The target is a DUF3489 domain-containing protein from Hyphomicrobiales, possibly just one domain of it. The binder's site is a helical surface and the strands beside it.

Target sequence: MRSVESKAERVAAAKTPVKVDEPRAERVTKQERVLTLLSRTDGASIEEMMQATDWQQHSVRGFLAGTVKRKLGFLLTSLKLDDGVRRYRIETRRAR

Starting minibinder, 83 residues: YDDDDDDEEIEEDIEDFKKDLEELIENYKRALRDNGGSDYAVERARQKLRNFKEDVRDYFEGQDLEDSDEYKEFKRKFEEVLD

This is the structural model for those sequences.
């Protein structure tokens, strides 16, 4: 019956090695990767940020508004280019 | 730069969030209907909704729209499906 298989699946899932080290370090690295992309002169599109992180679009948008703009206080700007792609950029702190 | 462009962007983002929510709710309902299958599938679908809820909250707070009717509707839907 399926209840026995469900217990075995939960035990097996709890022991996956990816959970132990990669998710936490990978998450921190992904956030830093997005900030690096945003710091470039030409910034980044949502699609570029998704590809760099393997995040869903809603996660990128939530990070830009909630963390980059609100919590970190960066000046986040965007511009829609002639090809219709919106590029996002932050102002670096060298402007003193 | 273009303040009018910001309003269009926000409206498009909200519509995309609405589409994402409907898909996540349907996936969760499907996992519940198939719950003779796997507790893992139901738990995974709930976790995706919780992650999405946090992303939506972060978005609306970051845009200073936490008092908007659109965000109130998202919060109501999250309470219905997660509680």
């Amino acid at each position: 019956m399926r209840s026995v298989e469900s217990k075995a699946e939960r035990v097996a899932a709890a022991k996956t090695p990816v959970k132990v080290d990669e998710p936490r370090a990978e998450r921190v690295t992904k956030q830093e990767r997005v900030l690096t992309l945003l710091s470039r002169t030409d910034g980044a599109s949502i699609e570029e940020m998704m590809q760099a992180t393997d995040w869903q679009q809603h996660s990128v948008r939530g990070f830009l508004a909630g963390t980059v703009k609100r919590k970190l206080g960066f000046l986040l700007t965007s511009l829609k280019l002639d090809d219709g792609v919106r590029r996002y950029r932050i102002e670096t702190r060298r402007a003193r | 730069y273009d303040d009018d462009d910001d309003d269009e962007e926000i409206e498009e983002d909200i519509e995309d969030f609405k589409k994402d929510l409907e898909e996540l709710i349907e996936n969760y309902k499907r996992a519940l209907r198939d719950n003779g299958g796997s507790d893992y599938a139901v738990e995974r679908a709930r976790q995706k909704l919780r992650n999405f809820k946090e992303d939506v909250r972060d978005y609306f707070e970051g845009q200073d729209l936490e008092d908007s009717d659109e965000y109130k509707e998202f919060k109501r839907k999250f309470e219905e499906v997660l509680d």

The target's helical surface runs from H58 and R61 past the small G62 and A65 to K69 and R70, while the strands present R86 and Y88. Every structure and outcome here comes from a computational prediction, with no experiment behind it. Each variant is made from the best design so far, which I'll call the baseline.

First is E9W in binder helix 1, where the glutamate forms a salt bridge with target R86 and a hydrogen bond with Y88. The variant's predicted affinity decreases. Tryptophan lies against target L76, T77, R86 and Y88 but makes neither polar bond, and the added surface apparently doesn't compensate.

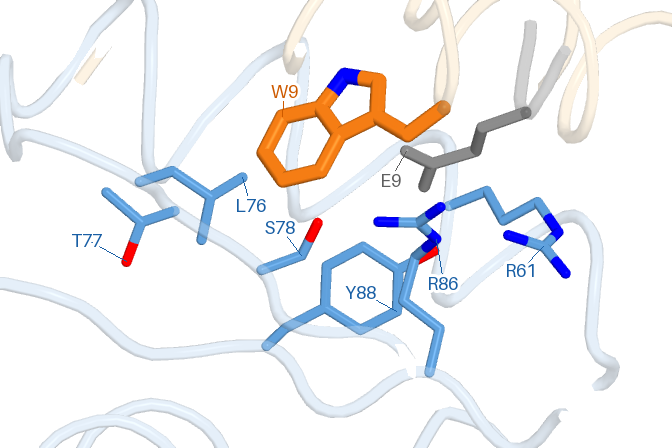
E9W near target L76, T77, R86 and Y88, with the old side chain gray, the new one orange and target residues blue. Each close-up shows one of several predicted models, with close polar atoms joined by dashes; only those that persist from model to model count as bonds in the text.

Next come G36S, F52I, D58E and G62E. Binder F52 rests on target H58 and binder D58 on target G62; the binder's own G62 only grazes the site, and its G36 has no steady contact. With these mutations, the modelled association seems to deteriorate sharply. No reliable pose emerges, so the cause can't be assigned.

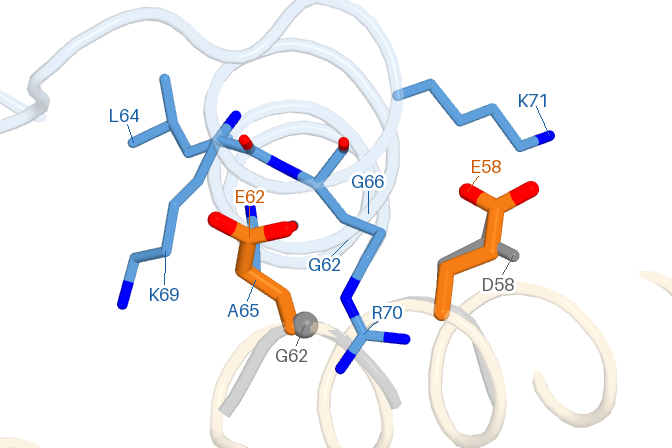
G62E and D58E overlaid on the baseline pose, near target G62, A65 and R70.

E9M, D13Y, D20A and E66D are tried together. Binder E9 and D13 pair with target R86 and R61, while D20 and E66 brush target H58 and R70. Introduced into the baseline, the set produces a large loss in predicted binding and leaves the pose uncertain. Removing both salt bridges is a plausible reason.

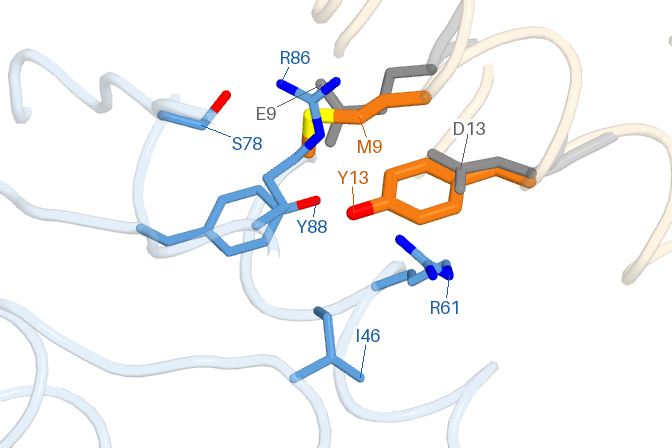
E9M and D13Y overlaid on the baseline pose, near target R61, R86 and Y88.

F17L changes a helix 1 ring that sits against target H58 and R61. With it, the binder is predicted to hold the target far less firmly, and can't be placed with confidence. Leucine is still hydrophobic, so the ring's size or flat face probably matters.

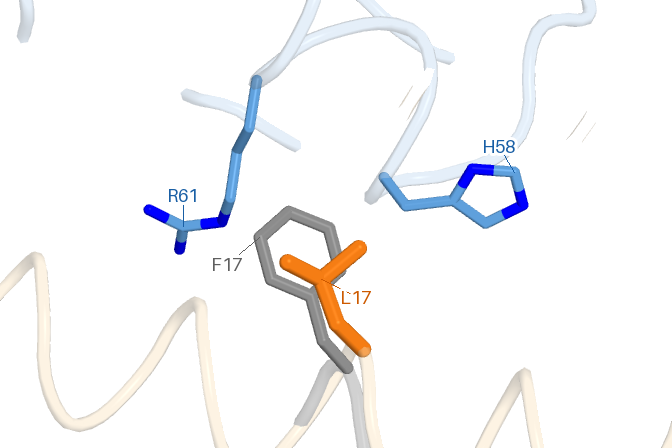
F17L beside target H58 and R61.

Another variant combines D13T, S38H, F52K and D55E. Binder D13 pairs with target R61, F52 touches target H58, D55 hydrogen-bonds to target H58 and S59, and S38 has no steady partner. Its computed affinity drops steeply, with no trustworthy pose. Losing an acid and adding a lysine may suit this basic surface poorly, though no mutation is isolated.

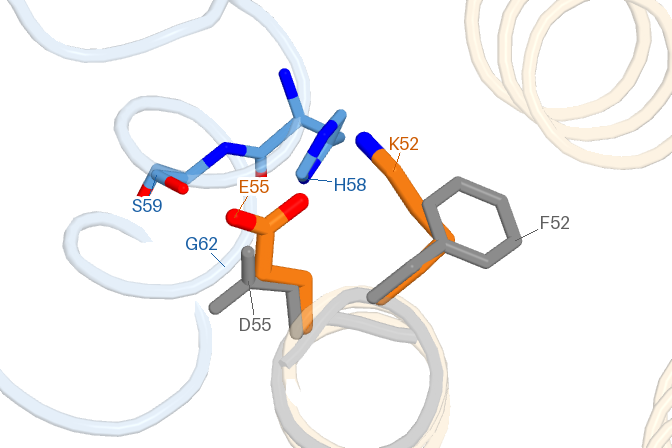
D55E and F52K overlaid on the baseline pose, near target H58, S59 and G62.

D55N alone turns the helix 2 acid bonded to target H58 and S59 into an amide. The predicted association seems to deteriorate badly, and the pose is unresolved. The two side chains are similar in size, which points to charge or hydrogen-bonding pattern.

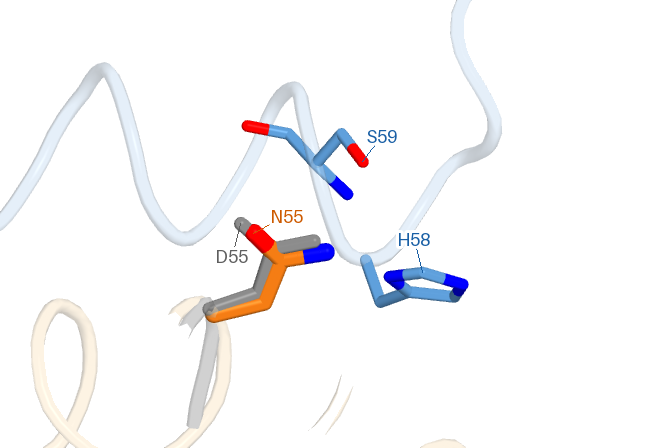
D55N overlaid on the baseline pose, beside target H58 and S59.

D58V replaces the helix 2 aspartate lying on target G62. In the baseline, it produces a gain in predicted binding and is carried forward. The pose shifts, and valine covers target G62 and G66. Glycines leave a helix's backbone exposed, and a compact nonpolar group probably sits there more comfortably than a carboxylate that must shed water.

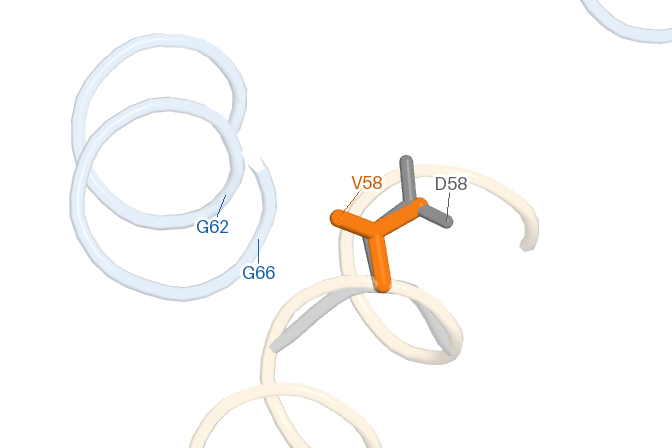
D58V by target G62 and G66, with the earlier binder overlaid on the new pose.

E9L alters a glutamate that now hydrogen-bonds to target S78 and leans on R86 and Y88. The binder is expected to hold the target much less firmly. In a shifted pose, leucine keeps only the R86 contact, suggesting that this position needs a hydrogen-bonding group.

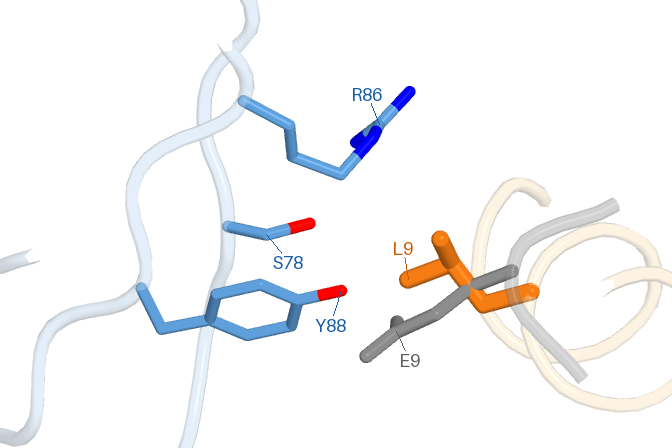
E9L with target S78, R86 and Y88.

E9K, F17Y, V58I and Q63H span the site. Binder E9 meets the target strands, F17 meets target H58 and R61, V58 covers the glycines, and Q63 touches target A65 and bonds to K69. This variant's predicted affinity falls heavily, without a dependable pose. Lysine could be repelled by target R86, but any of the four may contribute.

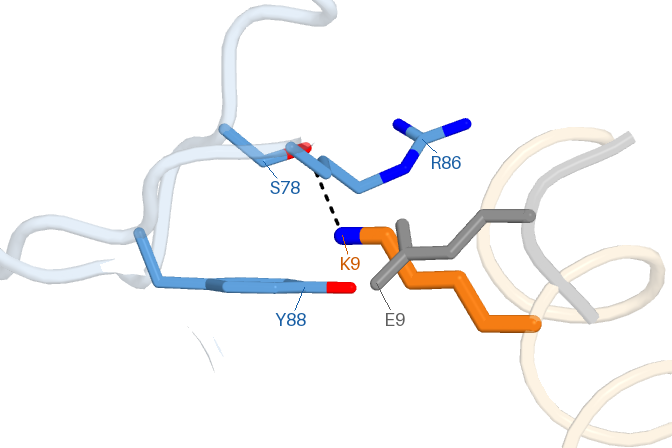
E9K with target S78, R86 and Y88.

Then come E9T, E54R, V58R and G62A. Binder E9 and V58 have the contacts just described, E54 grazes target V18, and binder G62 skims the target around A65. The computed association seems to worsen greatly. Threonine still bonds to target S78 and the alanine meets target A65, but neither arginine finds a steady partner. As the pose moves, binder D55 loses contacts with target S59, and binder Q63 leaves target A65. Extra positive charge facing a basic site may be responsible.

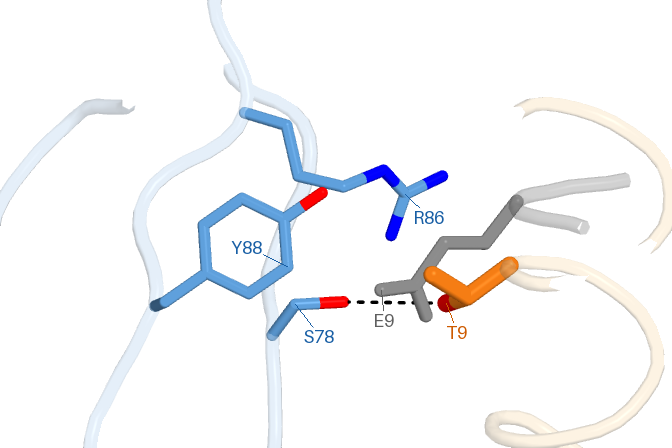
E9T with target S78, R86 and Y88.

E9D, E12L, D64E and E79D change four binder acids. E9 bonds to target S78, E12 pairs with target K80 and R86, D64 pairs with target R70, and E79 has no steady contact. Together they produce a large loss in modelled binding, and no clear pose. Removing E12's charge or shortening E9 might weaken the grip on the strands.

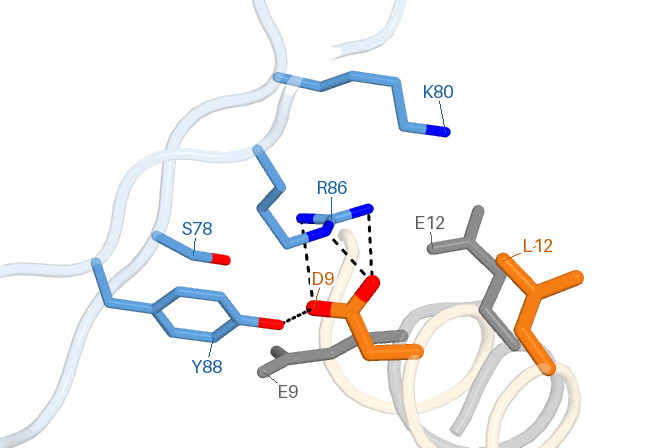
E9D and E12L with target S78, K80, R86 and Y88.

F52Y, D55N, E61K and L82Y follow. Binder F52 touches target H58, D55 engages target K19, H58 and S59, E61 has a backbone hydrogen bond with target R70, and L82 has no steady partner. The binder is predicted to hold on far less firmly, in no settled position. D55N was damaging alone on the earlier baseline, so it is a reasonable suspect.

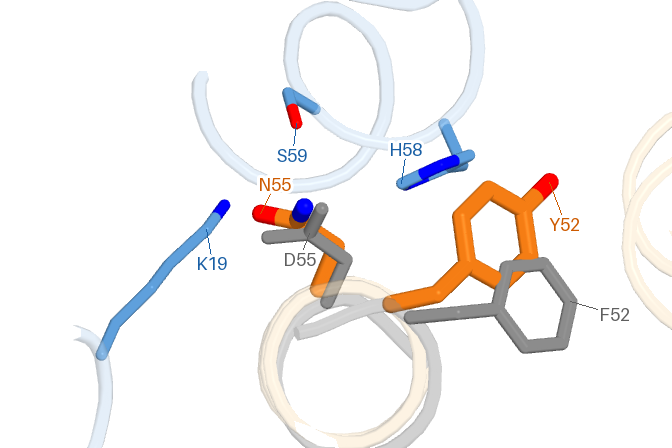
D55N and F52Y overlaid on the baseline pose, near target K19, H58 and S59.

N51D, F52L, E54R and D55S all lie in helix 2, where F52 and D55 meet target H58, and N51 and E54 brush the target stretch from V18 to D21. The variant's predicted affinity is roughly maintained, and the baseline stays. Leucine still touches target H58, serine hydrogen-bonds to its side chain and backbone, the new aspartate grazes it, and the arginine has no steady contact. Keeping H58 engaged may be why the set is tolerated.

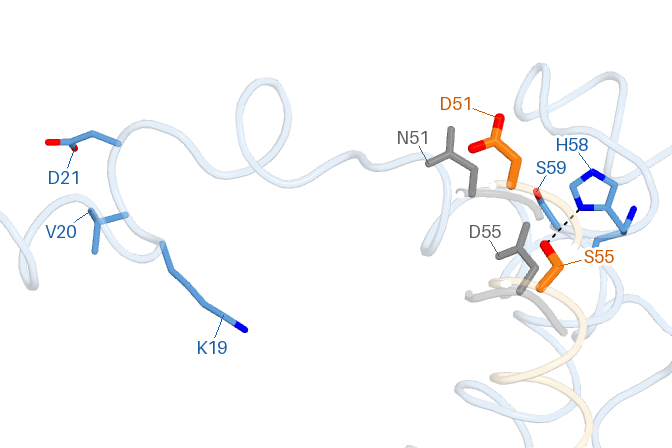
D55S and N51D with target K19, V20, D21, H58 and S59.

Y59W enlarges a helix 2 ring lying against target R61 and A65. With it, the modelled association seems to deteriorate severely. Tryptophan keeps both partners, but the pose shifts and binder Q63 comes off target A65. The larger ring may crowd its neighbors, although the contacts hardly explain so large a loss.

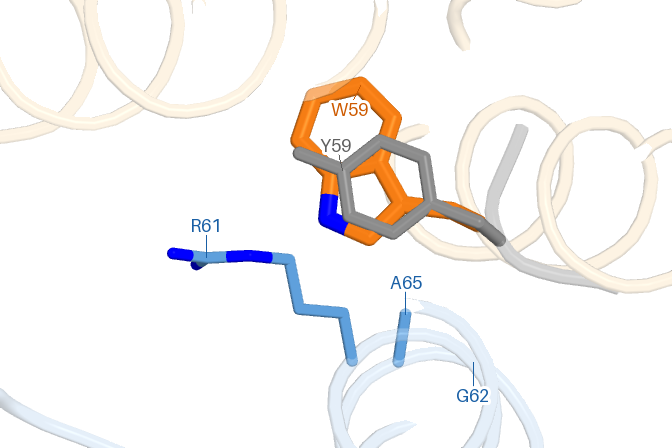
Y59W with target R61, G62 and A65.

Of the binder residues changed by Y1S, L24F, G37V and D55S, only D55 has steady contacts, with target K19, H58 and S59. Introduced into the baseline, they produce a gain in predicted binding, and all four are kept. In the shifted pose, F24 reaches target H58, S55 bonds to that histidine and touches target P17, and binder D20 gains a hydrogen bond to target Q57. S1 and V37 make no steady contact. Fuller packing around the histidine is a likely explanation, though the mutations aren't separated.

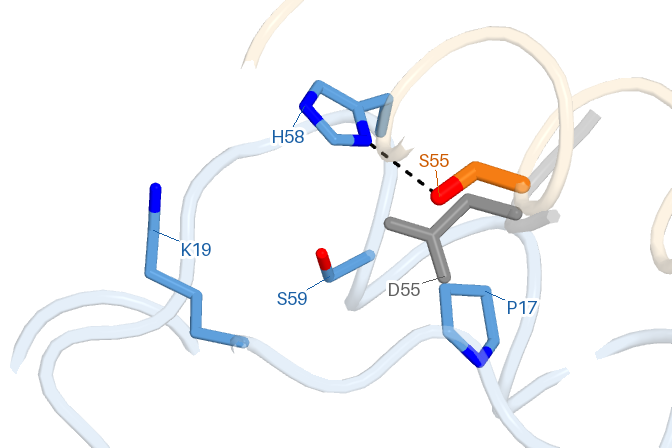
D55S with target P17, K19, H58 and S59.

F24Y, F52Y, E54G and D64L change two binder rings on target H58 and two acids currently without steady contacts. The binder is expected to hold the target much less firmly. Both tyrosines are off the histidine, with Y24 just grazing target Q56, and L64 only brushes target R70. The pose moves, and binder D5, E8 and E9 lose contacts with target R86, K80 and Y88, respectively. The hydroxyls may fit poorly, or glycine may loosen helix 2.

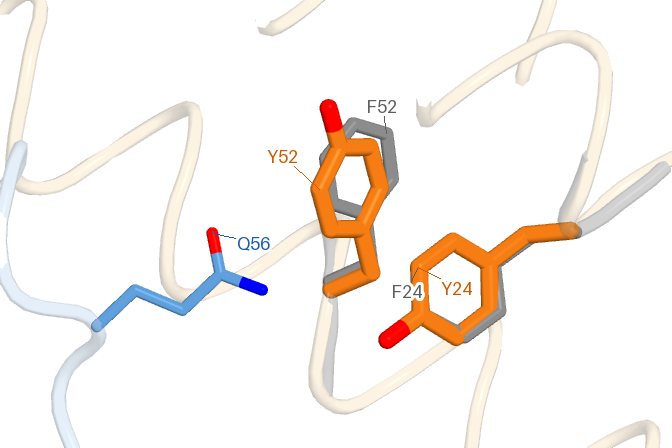
F24Y and F52Y near target Q56, with the earlier binder overlaid on the new pose.

E9N, D16F, K48N and E61V come as a set. Binder E9 bonds to target S78, D16 forms a salt bridge with target R61, E61 has its backbone bond with target R70, and K48 has no steady partner. The variant's predicted affinity increases, and it becomes the baseline. Asparagine 9 rests on target R86 and Y88 and bonds to the latter, while F16 lies against target Q57 and R61. V61 only skims target R70, and N48 stays free. Binder D20 loses its bond to target Q57, and binder Y59 its contact with target R61. An aromatic face against that arginine may outweigh these losses, but the credit belongs to the whole set.

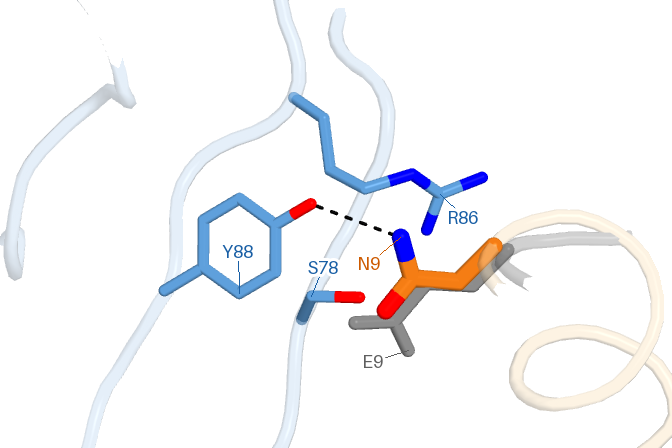
E9N with target S78, R86 and Y88.

That variant is the best overall, with a confidently modelled interface and far better predicted binding than the start. It carries Y1S, E9N, D16F, L24F, G37V, K48N, D55S, D58V and E61V.

Final sequence: SDDDDDDENIEEDIEFFKKDLEEFIENYKRALRDNGVSDYAVERARQNLRNFKESVRVYFVGQDLEDSDEYKEFKRKFEEVLD

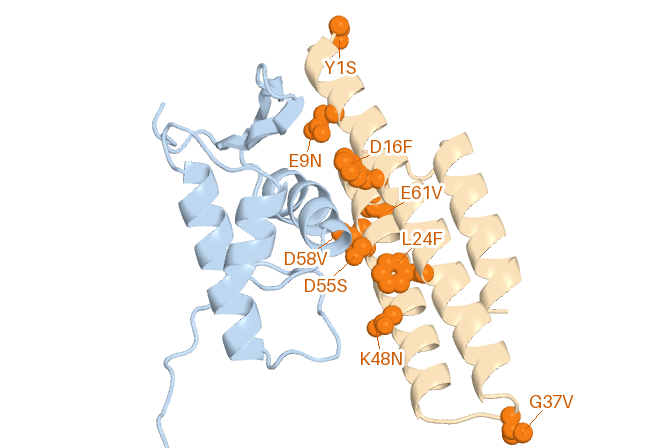
The final complex, with the target pale blue, the binder pale orange and side chains that differ from the start as orange spheres.

For this target, the predictions favor an aromatic cluster around its H58 and R61, supplied here by binder F16, F17, F24 and F52, with D13 pairing with the arginine. Binder position 55 suits a small hydrogen-bonding partner for the histidine, serine or aspartate. Position 58 favors valine over aspartate against target G62, and binder Y59 and Q63 cover target A65. At the strands, binder position 9 does best with glutamate or asparagine, while the acids D5, E12 and D64 meet the target's basic rim of K80, R86 and R70.

The predictions argue against leucine at binder position 17, asparagine at 55, tryptophan at 59, and leucine or tryptophan at 9. They also disfavor new positive charges facing the site and tyrosines at binder positions 24 and 52, though that evidence comes only from combined mutations.